The target was a cytochrome P450 from Pseudomonadota.

Target sequence: MNELEEVKTCEAQLRLAMLSSDVEGLSALIDEGLVFTGPDGSVLGKAQDLSAHQSGLLKLERLDVLSCDLHRVENMVFTTTKAKLVGRFGDMRIDGIHAYTRLWSRASGQWQVVAGQVGRIA

Starting minibinder sequence: SREELKKIFSQAKTPEELLEKAKEEFRKRGKEAFVEIAEVLLEVAKERFNDPESLAMIAEFLLSYLHI

All structures and binding effects described here were predicted by computation, and none was measured.

Round 1 introduced E39M+A45R+L55W+E60Y, which scored far below the parent, initially the starting design. In the parent, binder Glu39 lay against target Leu57, Leu55 and marginally Ala45 met target Met92, and Glu60 formed a salt bridge with target Arg120. The variant could not be placed reliably. Crowding near Met92 and loss of the charge pair were both plausible causes.

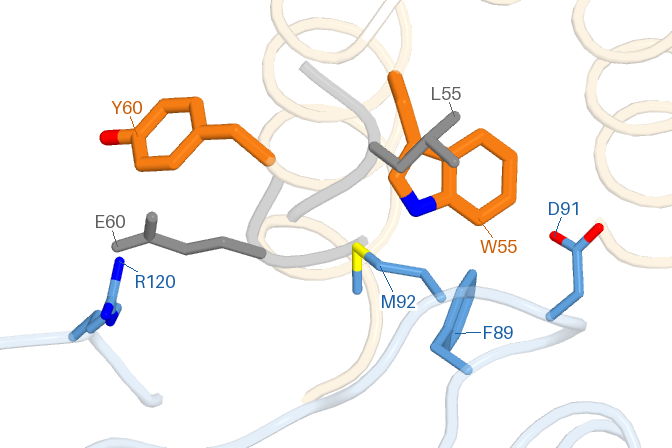
L55W and E60Y near target Met92 and Arg120, with old side chains in gray, new ones in orange and target residues in blue. In every panel, a dashed line is a polar contact in that particular model; the description keeps to bonds found in a majority of the models.

In round 2, L42S+H67F was predicted to diminish binding greatly. Binder Leu42 had covered target Phe89 and Met92, while His67 had hydrogen-bonded to target Asp49 and Arg102. No dependable pose emerged, perhaps because serine offered little nonpolar surface and the phenylalanine ring could not make those bonds.

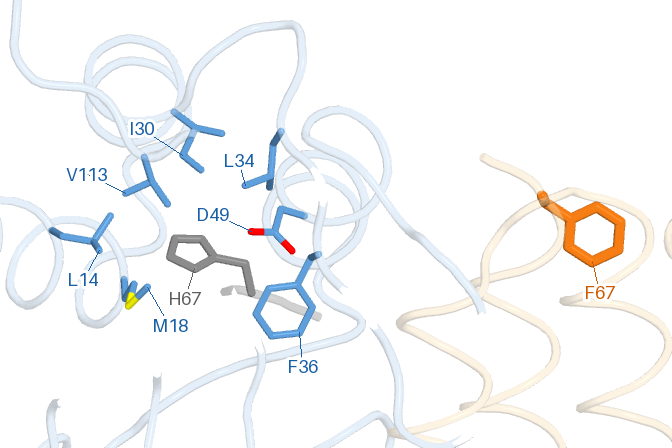
H67F overlaid on the parent's pose, near target Phe36, Asp49 and Val113.

F26E, in round 3, was much less likely to bind, by the model. Binder Phe26 had no consistent target contact, and the variant's placement was uncertain, so the contacts offered no explanation. A charge here may have disturbed the binder's own fold.

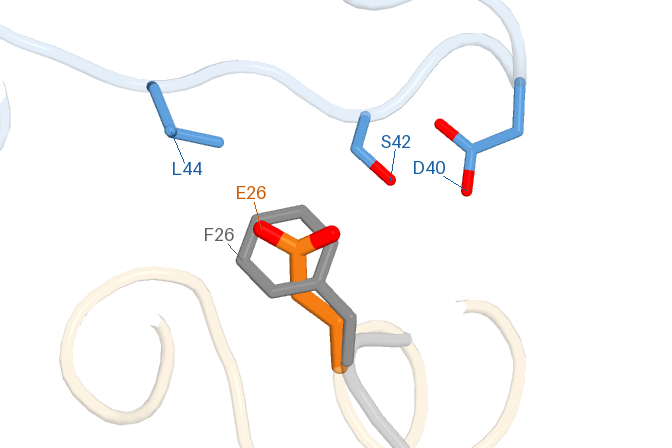
F26E overlaid on the parent's pose, near target Asp40, Ser42 and Leu44.

Round 4 tested A45G, which scored above the parent and replaced it. Like alanine, glycine only grazed target Met92. However, binder Ile58 now reached Met92 and Leu66 reached target Asp49, while several contacts lapsed, including the salt bridge from binder Arg27 to target Asp40. Removing the methyl group may have let the helices settle differently.

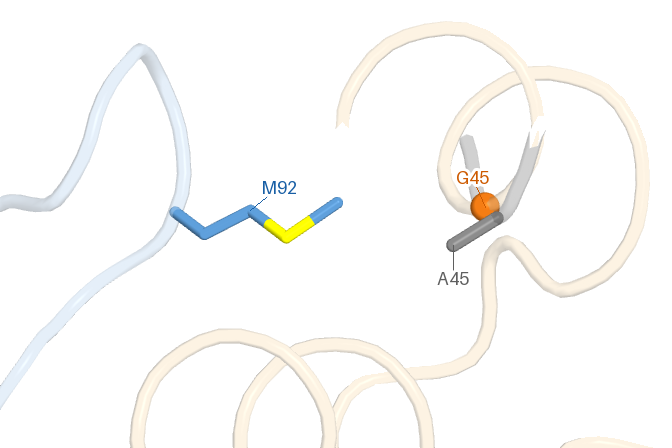
A45G beside target Met92.

The round 5 substitution, H67Y, was expected to reduce affinity sharply. At binder position 67, tyrosine kept a hydrogen bond to target Arg102, added one to the backbone of target Thr101 and reached target Gly116, Gln117 and Val118. It lost histidine's side-chain bond to target Asp49, and binder Glu60 lost its bond to target His98. The larger ring apparently fitted this partly polar site poorly despite its added contacts.

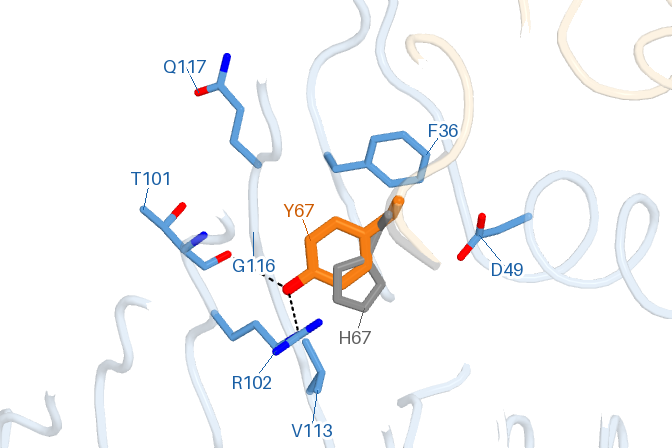
H67Y among target Phe36, Asp49, Thr101 and Arg102.

R27G+K31L+L55V+L63I scored below the parent in round 6. On the binder, Gly27 gave up a marginal contact with target Asp40, Leu31 and Val55 kept their predecessors' partners, and Ile63 exchanged target Leu58 for His98. The bond from binder Glu60 to His98 also disappeared. No single substitution could be held responsible.

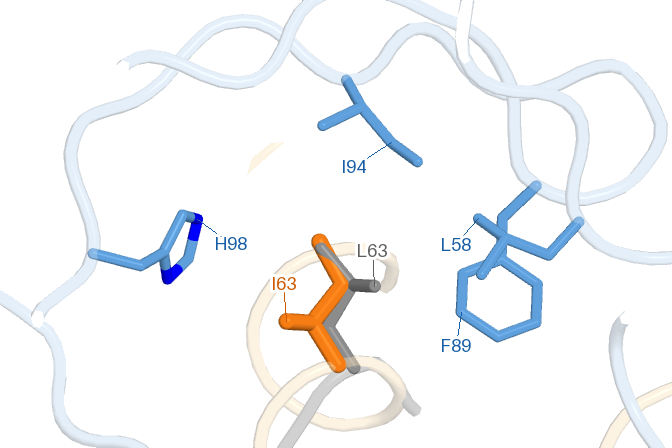
L63I with target Leu58, Phe89, Ile94 and His98.

In round 7, the model rated K23I+R27K+F34K+I68Q far less likely to bind and found no reliable pose. Binder Lys23 and Arg27 had only brushed target Asp40, but Phe34 had rested on target Gln48 and Phe89, and Ile68 had filled a pocket lined by target Leu14, Met18, Leu26 and Ile30. Making these two hydrophobic residues polar was the likelier cause.

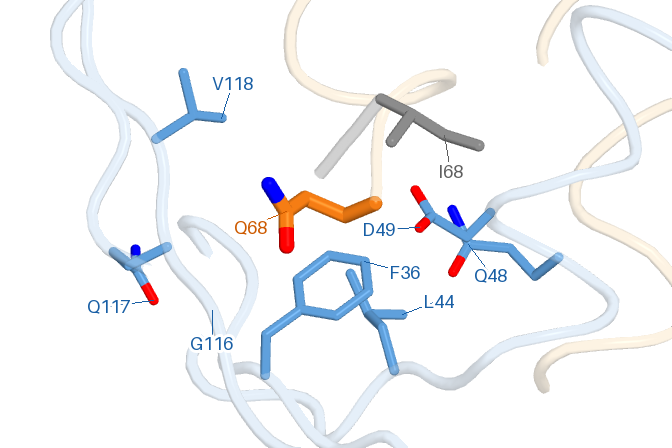
I68Q overlaid on the parent's pose, near target Phe36, Gln48 and Asp49.

Round 8 combined L42Q+L62V+L63N+Y65F, with a large predicted loss of binding. The replaced binder leucines had all contacted target Phe89, and Tyr65 had lain against target Pro39, Asp40 and Leu44. The variant's position was unresolved, plausibly because polar amides were poor partners for the nonpolar surface around Phe89.

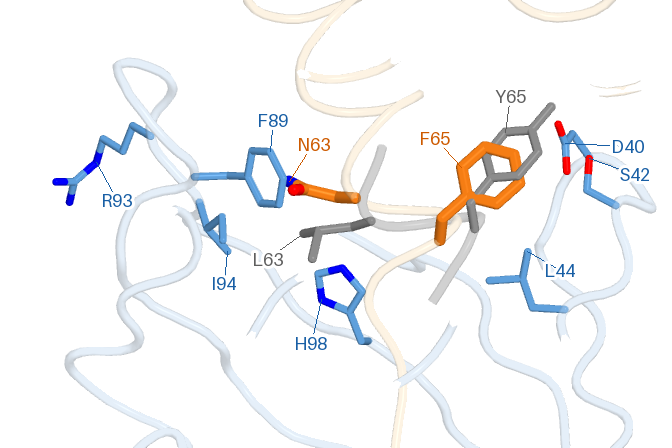
Y65F and L63N near target Asp40, Leu44, Phe89 and Ile94.

E60D+Y65N followed in round 9 and scored well below the parent. Binder Asp60 retained the salt bridge to target Arg120 but, being shorter, seemingly could not bond to target His98. Binder Asn65 still touched target Pro39 and Leu44, yet lacked tyrosine's contact with target Asp40 and its backbone bond to target Gln48. Either shortening could have mattered.

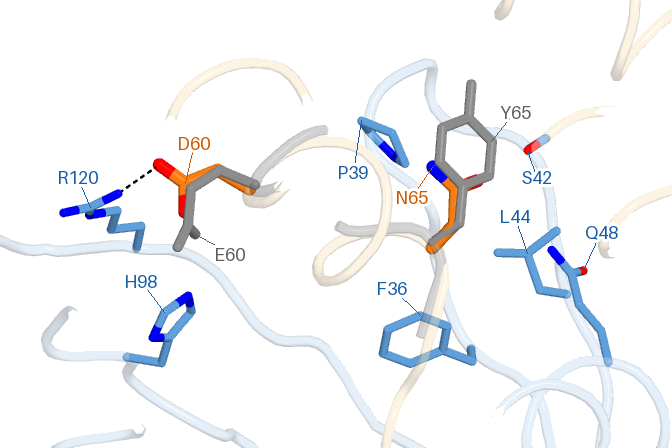
Y65N and E60D with target Pro39, Leu44, Gln48, His98 and Arg120.

In round 10, L55F was expected to reduce affinity substantially. Binder Phe55 contacted target Met92 just as leucine had, and binder Leu66 gained target Gln48, so the contacts did not account for the drop. A bulky ring may have been hard to accommodate here.

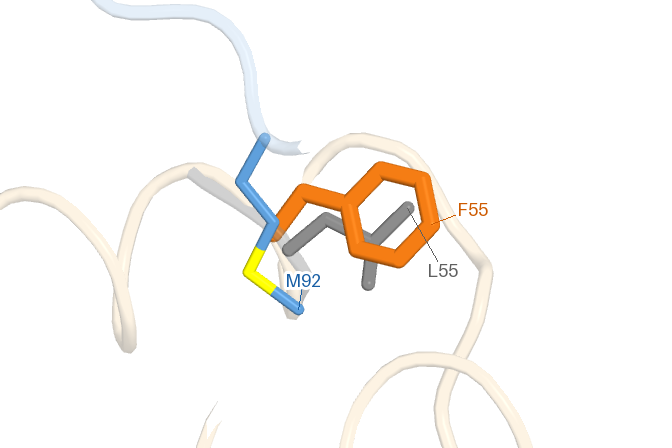
L55F beside target Met92.

E60F, tested in round 11, was predicted to diminish binding. Binder Phe60 still lay against target Arg120, but the salt bridge and the hydrogen bond to target His98 were gone. Nonpolar contact appeared insufficient to replace the carboxylate's interactions.

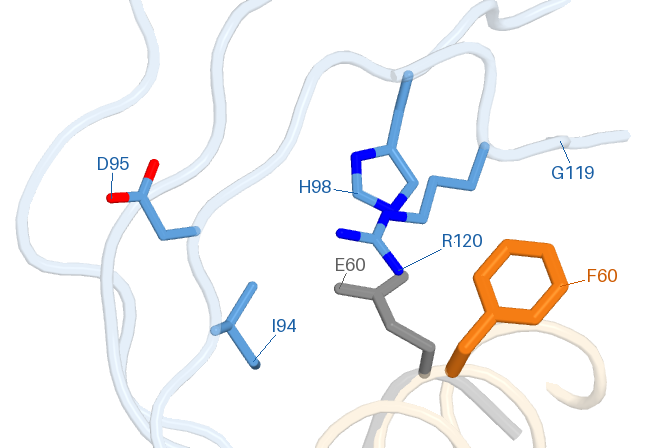
E60F near target Ile94, His98 and Arg120.

Round 12 made L66R+I68N, which scored far below the parent. Binder Leu66 had touched target Asp49, Ala52 and Phe89, and Ile68 had occupied the pocket around target Met18. The model could not settle on a pose. As in round 7, an amide had been introduced at a hydrophobic anchor, although the long, charged arginine may also have interfered.

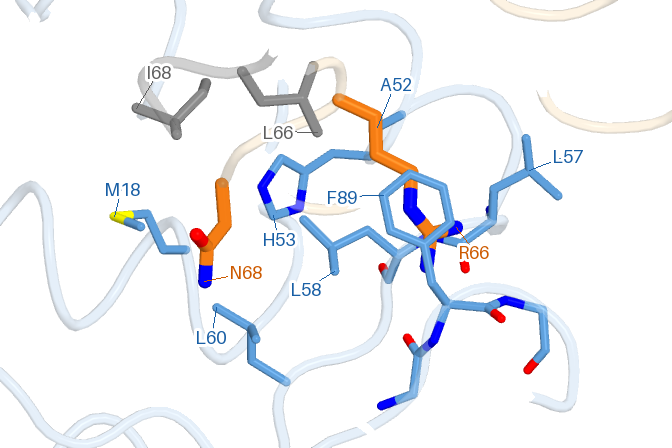
L66R and I68N overlaid on the parent's pose, near target Met18, Ala52, His53 and Phe89.

With E39G, in round 13, the design was less likely to bind, by the model. Binder Glu39 had rested against target Leu57, which glycine scarcely reached. Glutamate's aliphatic stem probably supplied useful packing, and glycine may also have loosened the helix.

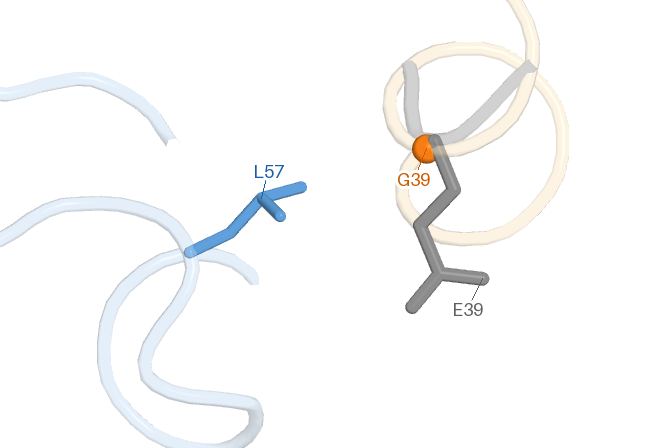
E39G beside target Leu57.

In round 14, L66T+I68V was predicted to boost binding and became the parent. Binder Thr66 kept only target Phe89. Binder Val68 lost its packing against target Leu50 and His53 but stayed in the hydrophobic pocket, with backbone bonds to target Asp49 and His53 intact. Binder Ala59 and Leu63 gained target Met92 and His98, respectively. The smaller pair may have eased the fit of the binder's tail, though their contributions were not separated.

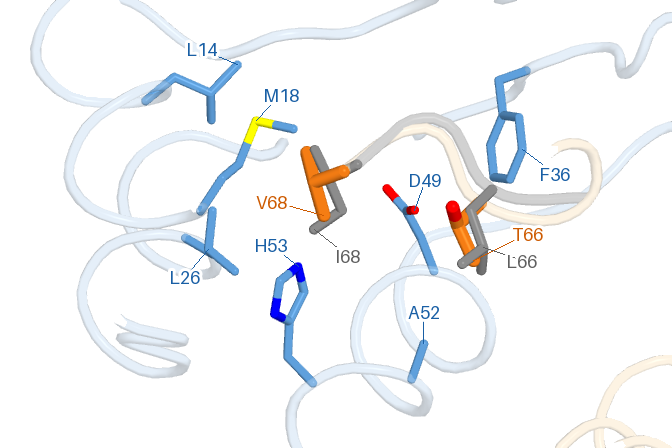
I68V and L66T with target Leu14, Met18, Leu26, Asp49, Ala52 and His53.

K31E+F34G+L55F+E60S was expected to reduce affinity severely in round 15. Binder Lys31 had contacted target Leu44 and Gln48, and Phe34 had spanned target Gln48, Ala52 and Phe89. No trustworthy pose was obtained. Besides stripping away the Phe34 ring, this set removed the Glu60 carboxylate and repeated L55F, changes that had each been unfavorable alone.

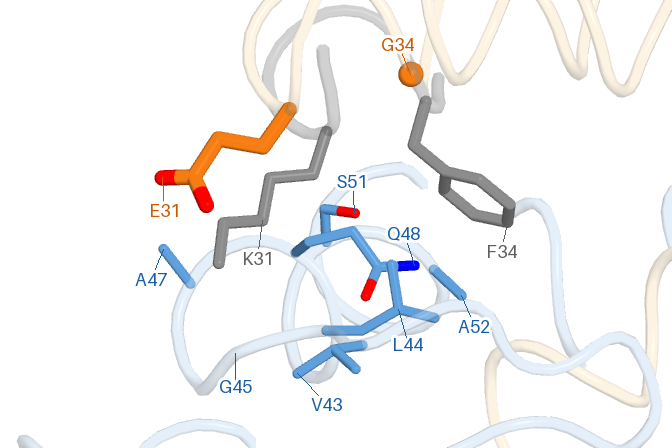
K31E and F34G overlaid on the parent's pose, near target Leu44, Gln48 and Ala52.

Round 16 tested L63A, which scored far below the parent. Binder Leu63 had sat among target Leu58, Phe89, Ile94 and His98, whereas alanine only skimmed the last two. Binder Tyr65 also lost its backbone bond to target Gln48, and His67 lost target Val113. A methyl group probably left this site underfilled, with effects extending along the chain.

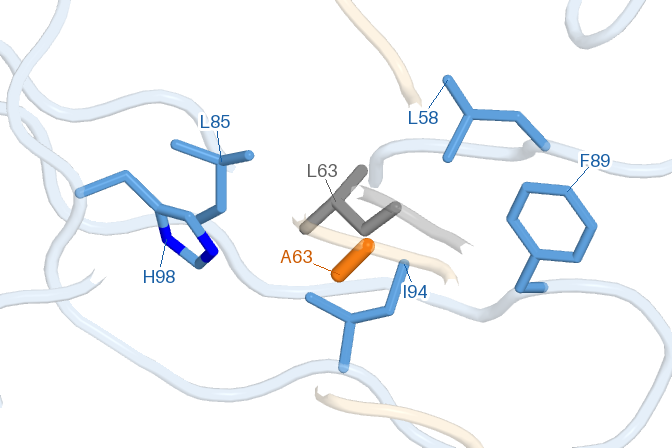
L63A among target Leu58, Leu85, Phe89, Ile94 and His98.

In round 17, H67S was predicted to diminish binding. Binder Ser67 preserved hydrogen bonding to target Asp49 and contact with target Phe36, but bonded to target Arg102 only through its backbone and no longer reached target Val113. Its milder penalty than tyrosine's suggested that a small polar group was better tolerated than an oversized ring.

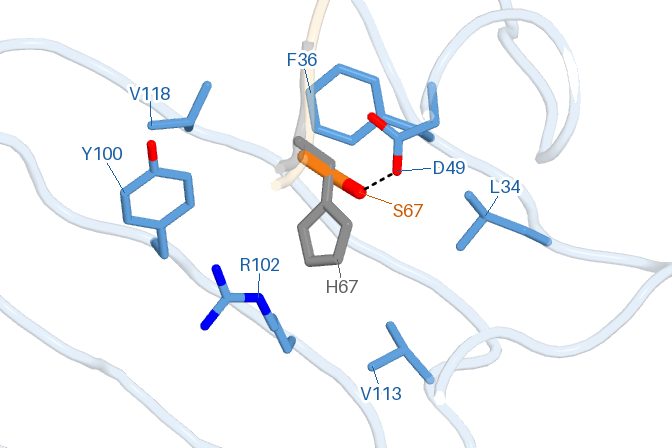
H67S with target Phe36, Asp49, Arg102 and Val113.

The model judged E60D+L62A much less likely to bind in round 18. Binder Asp60 again paired with target Arg120 without bonding to target His98, and Ala62 offered target Phe89 less surface than leucine. Binder Lys23 and Arg27 engaged target Asp40, but Lys31 and His67 lost target Leu44 and Val113, respectively. The shorter acid remained a suspect, although it was never tested alone.

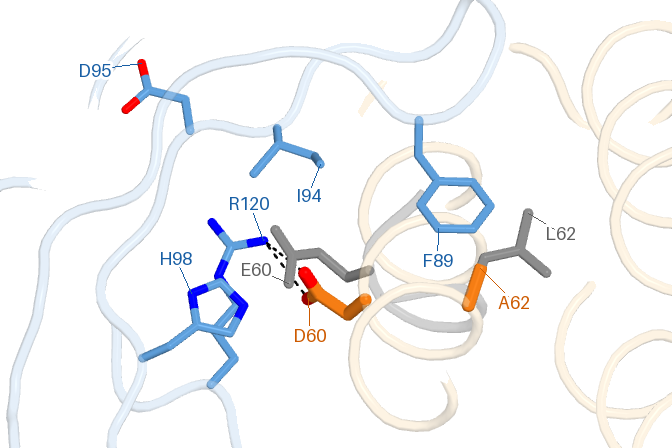
E60D and L62A near target Phe89, His98 and Arg120.

Round 19 introduced S1M+L55N+A56N+L63V, which was expected to enhance affinity and was retained. Binder Met1 made no lasting target contact, and Asn55 still met target Met92. Where alanine had only grazed target Arg93, binder Asn56 hydrogen-bonded to its backbone and to target Arg120. Binder Val63 gave up target Leu58 but kept Phe89, Ile94 and His98. Binder Ala59 gained Ile94 and Glu60 bonded to the backbone of target Gly96, while Lys46 lost its salt bridge to target Asp91. The new hydrogen bonds offered a plausible explanation, but no substitution was isolated.

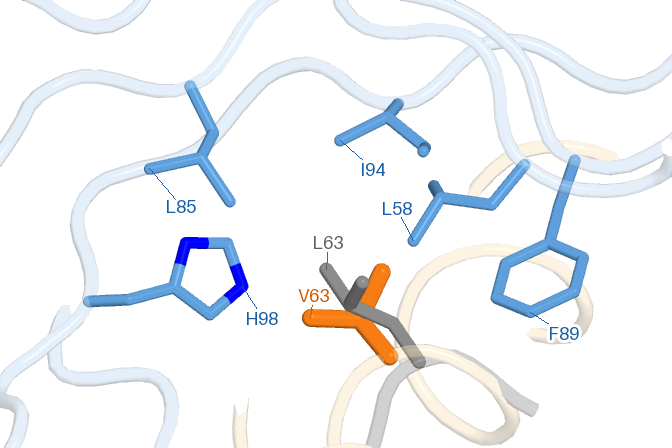
L63V among target Leu58, Leu85, Phe89, Ile94 and His98.

The best design overall carried S1M+A45G+L55N+A56N+L63V+L66T+I68V. It scored far above the starting design, and its interface was predicted with confidence.

Final sequence: MREELKKIFSQAKTPEELLEKAKEEFRKRGKEAFVEIAEVLLEVGKERFNDPESNNMIAEFLVSYTHV

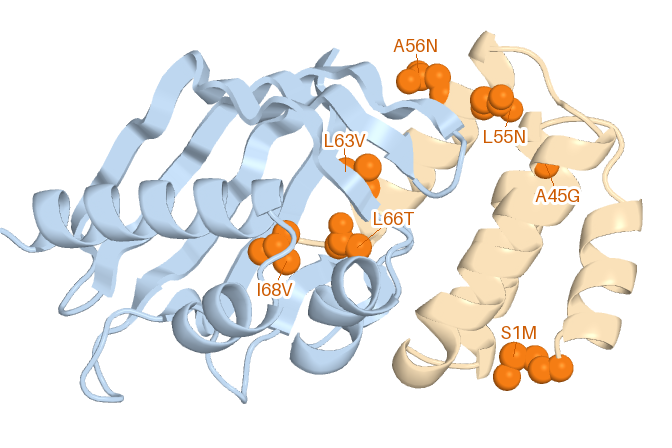
The final complex, with the target in pale blue, the binder in pale orange and side chains differing from the start as orange spheres.

Overall, the predictions favored a binder anchored by its last helix and tail. Binder position 68 suited a compact hydrophobic residue, with valine reaching target Leu14, Met18, Leu26 and Ile30 while its backbone bonded to target Asp49 and His53. Histidine was preferred at position 67, where it linked target Asp49 and Arg102. Binder Phe34, Leu42, Leu62, Val63 and Thr66 surrounded target Phe89, and position 63 appeared to need a nonpolar side chain larger than alanine. Binder Tyr65 covered target Pro39 and Leu44, and Glu39 supplied packing against target Leu57.

Near target His98 and Arg120, the predictions favored glutamate at binder position 60, with Asn56 as a likely additional hydrogen-bonding partner. Beside target Met92, glycine was preferred to alanine at position 45. Changes to avoid, on these predictions, included large aromatic rings at binder positions 55, 60 and 67, glycine at 39 and an acid in place of Phe26. Polar replacements at 34, 42, 63 and 68 also fared poorly, although they were tested only in combinations.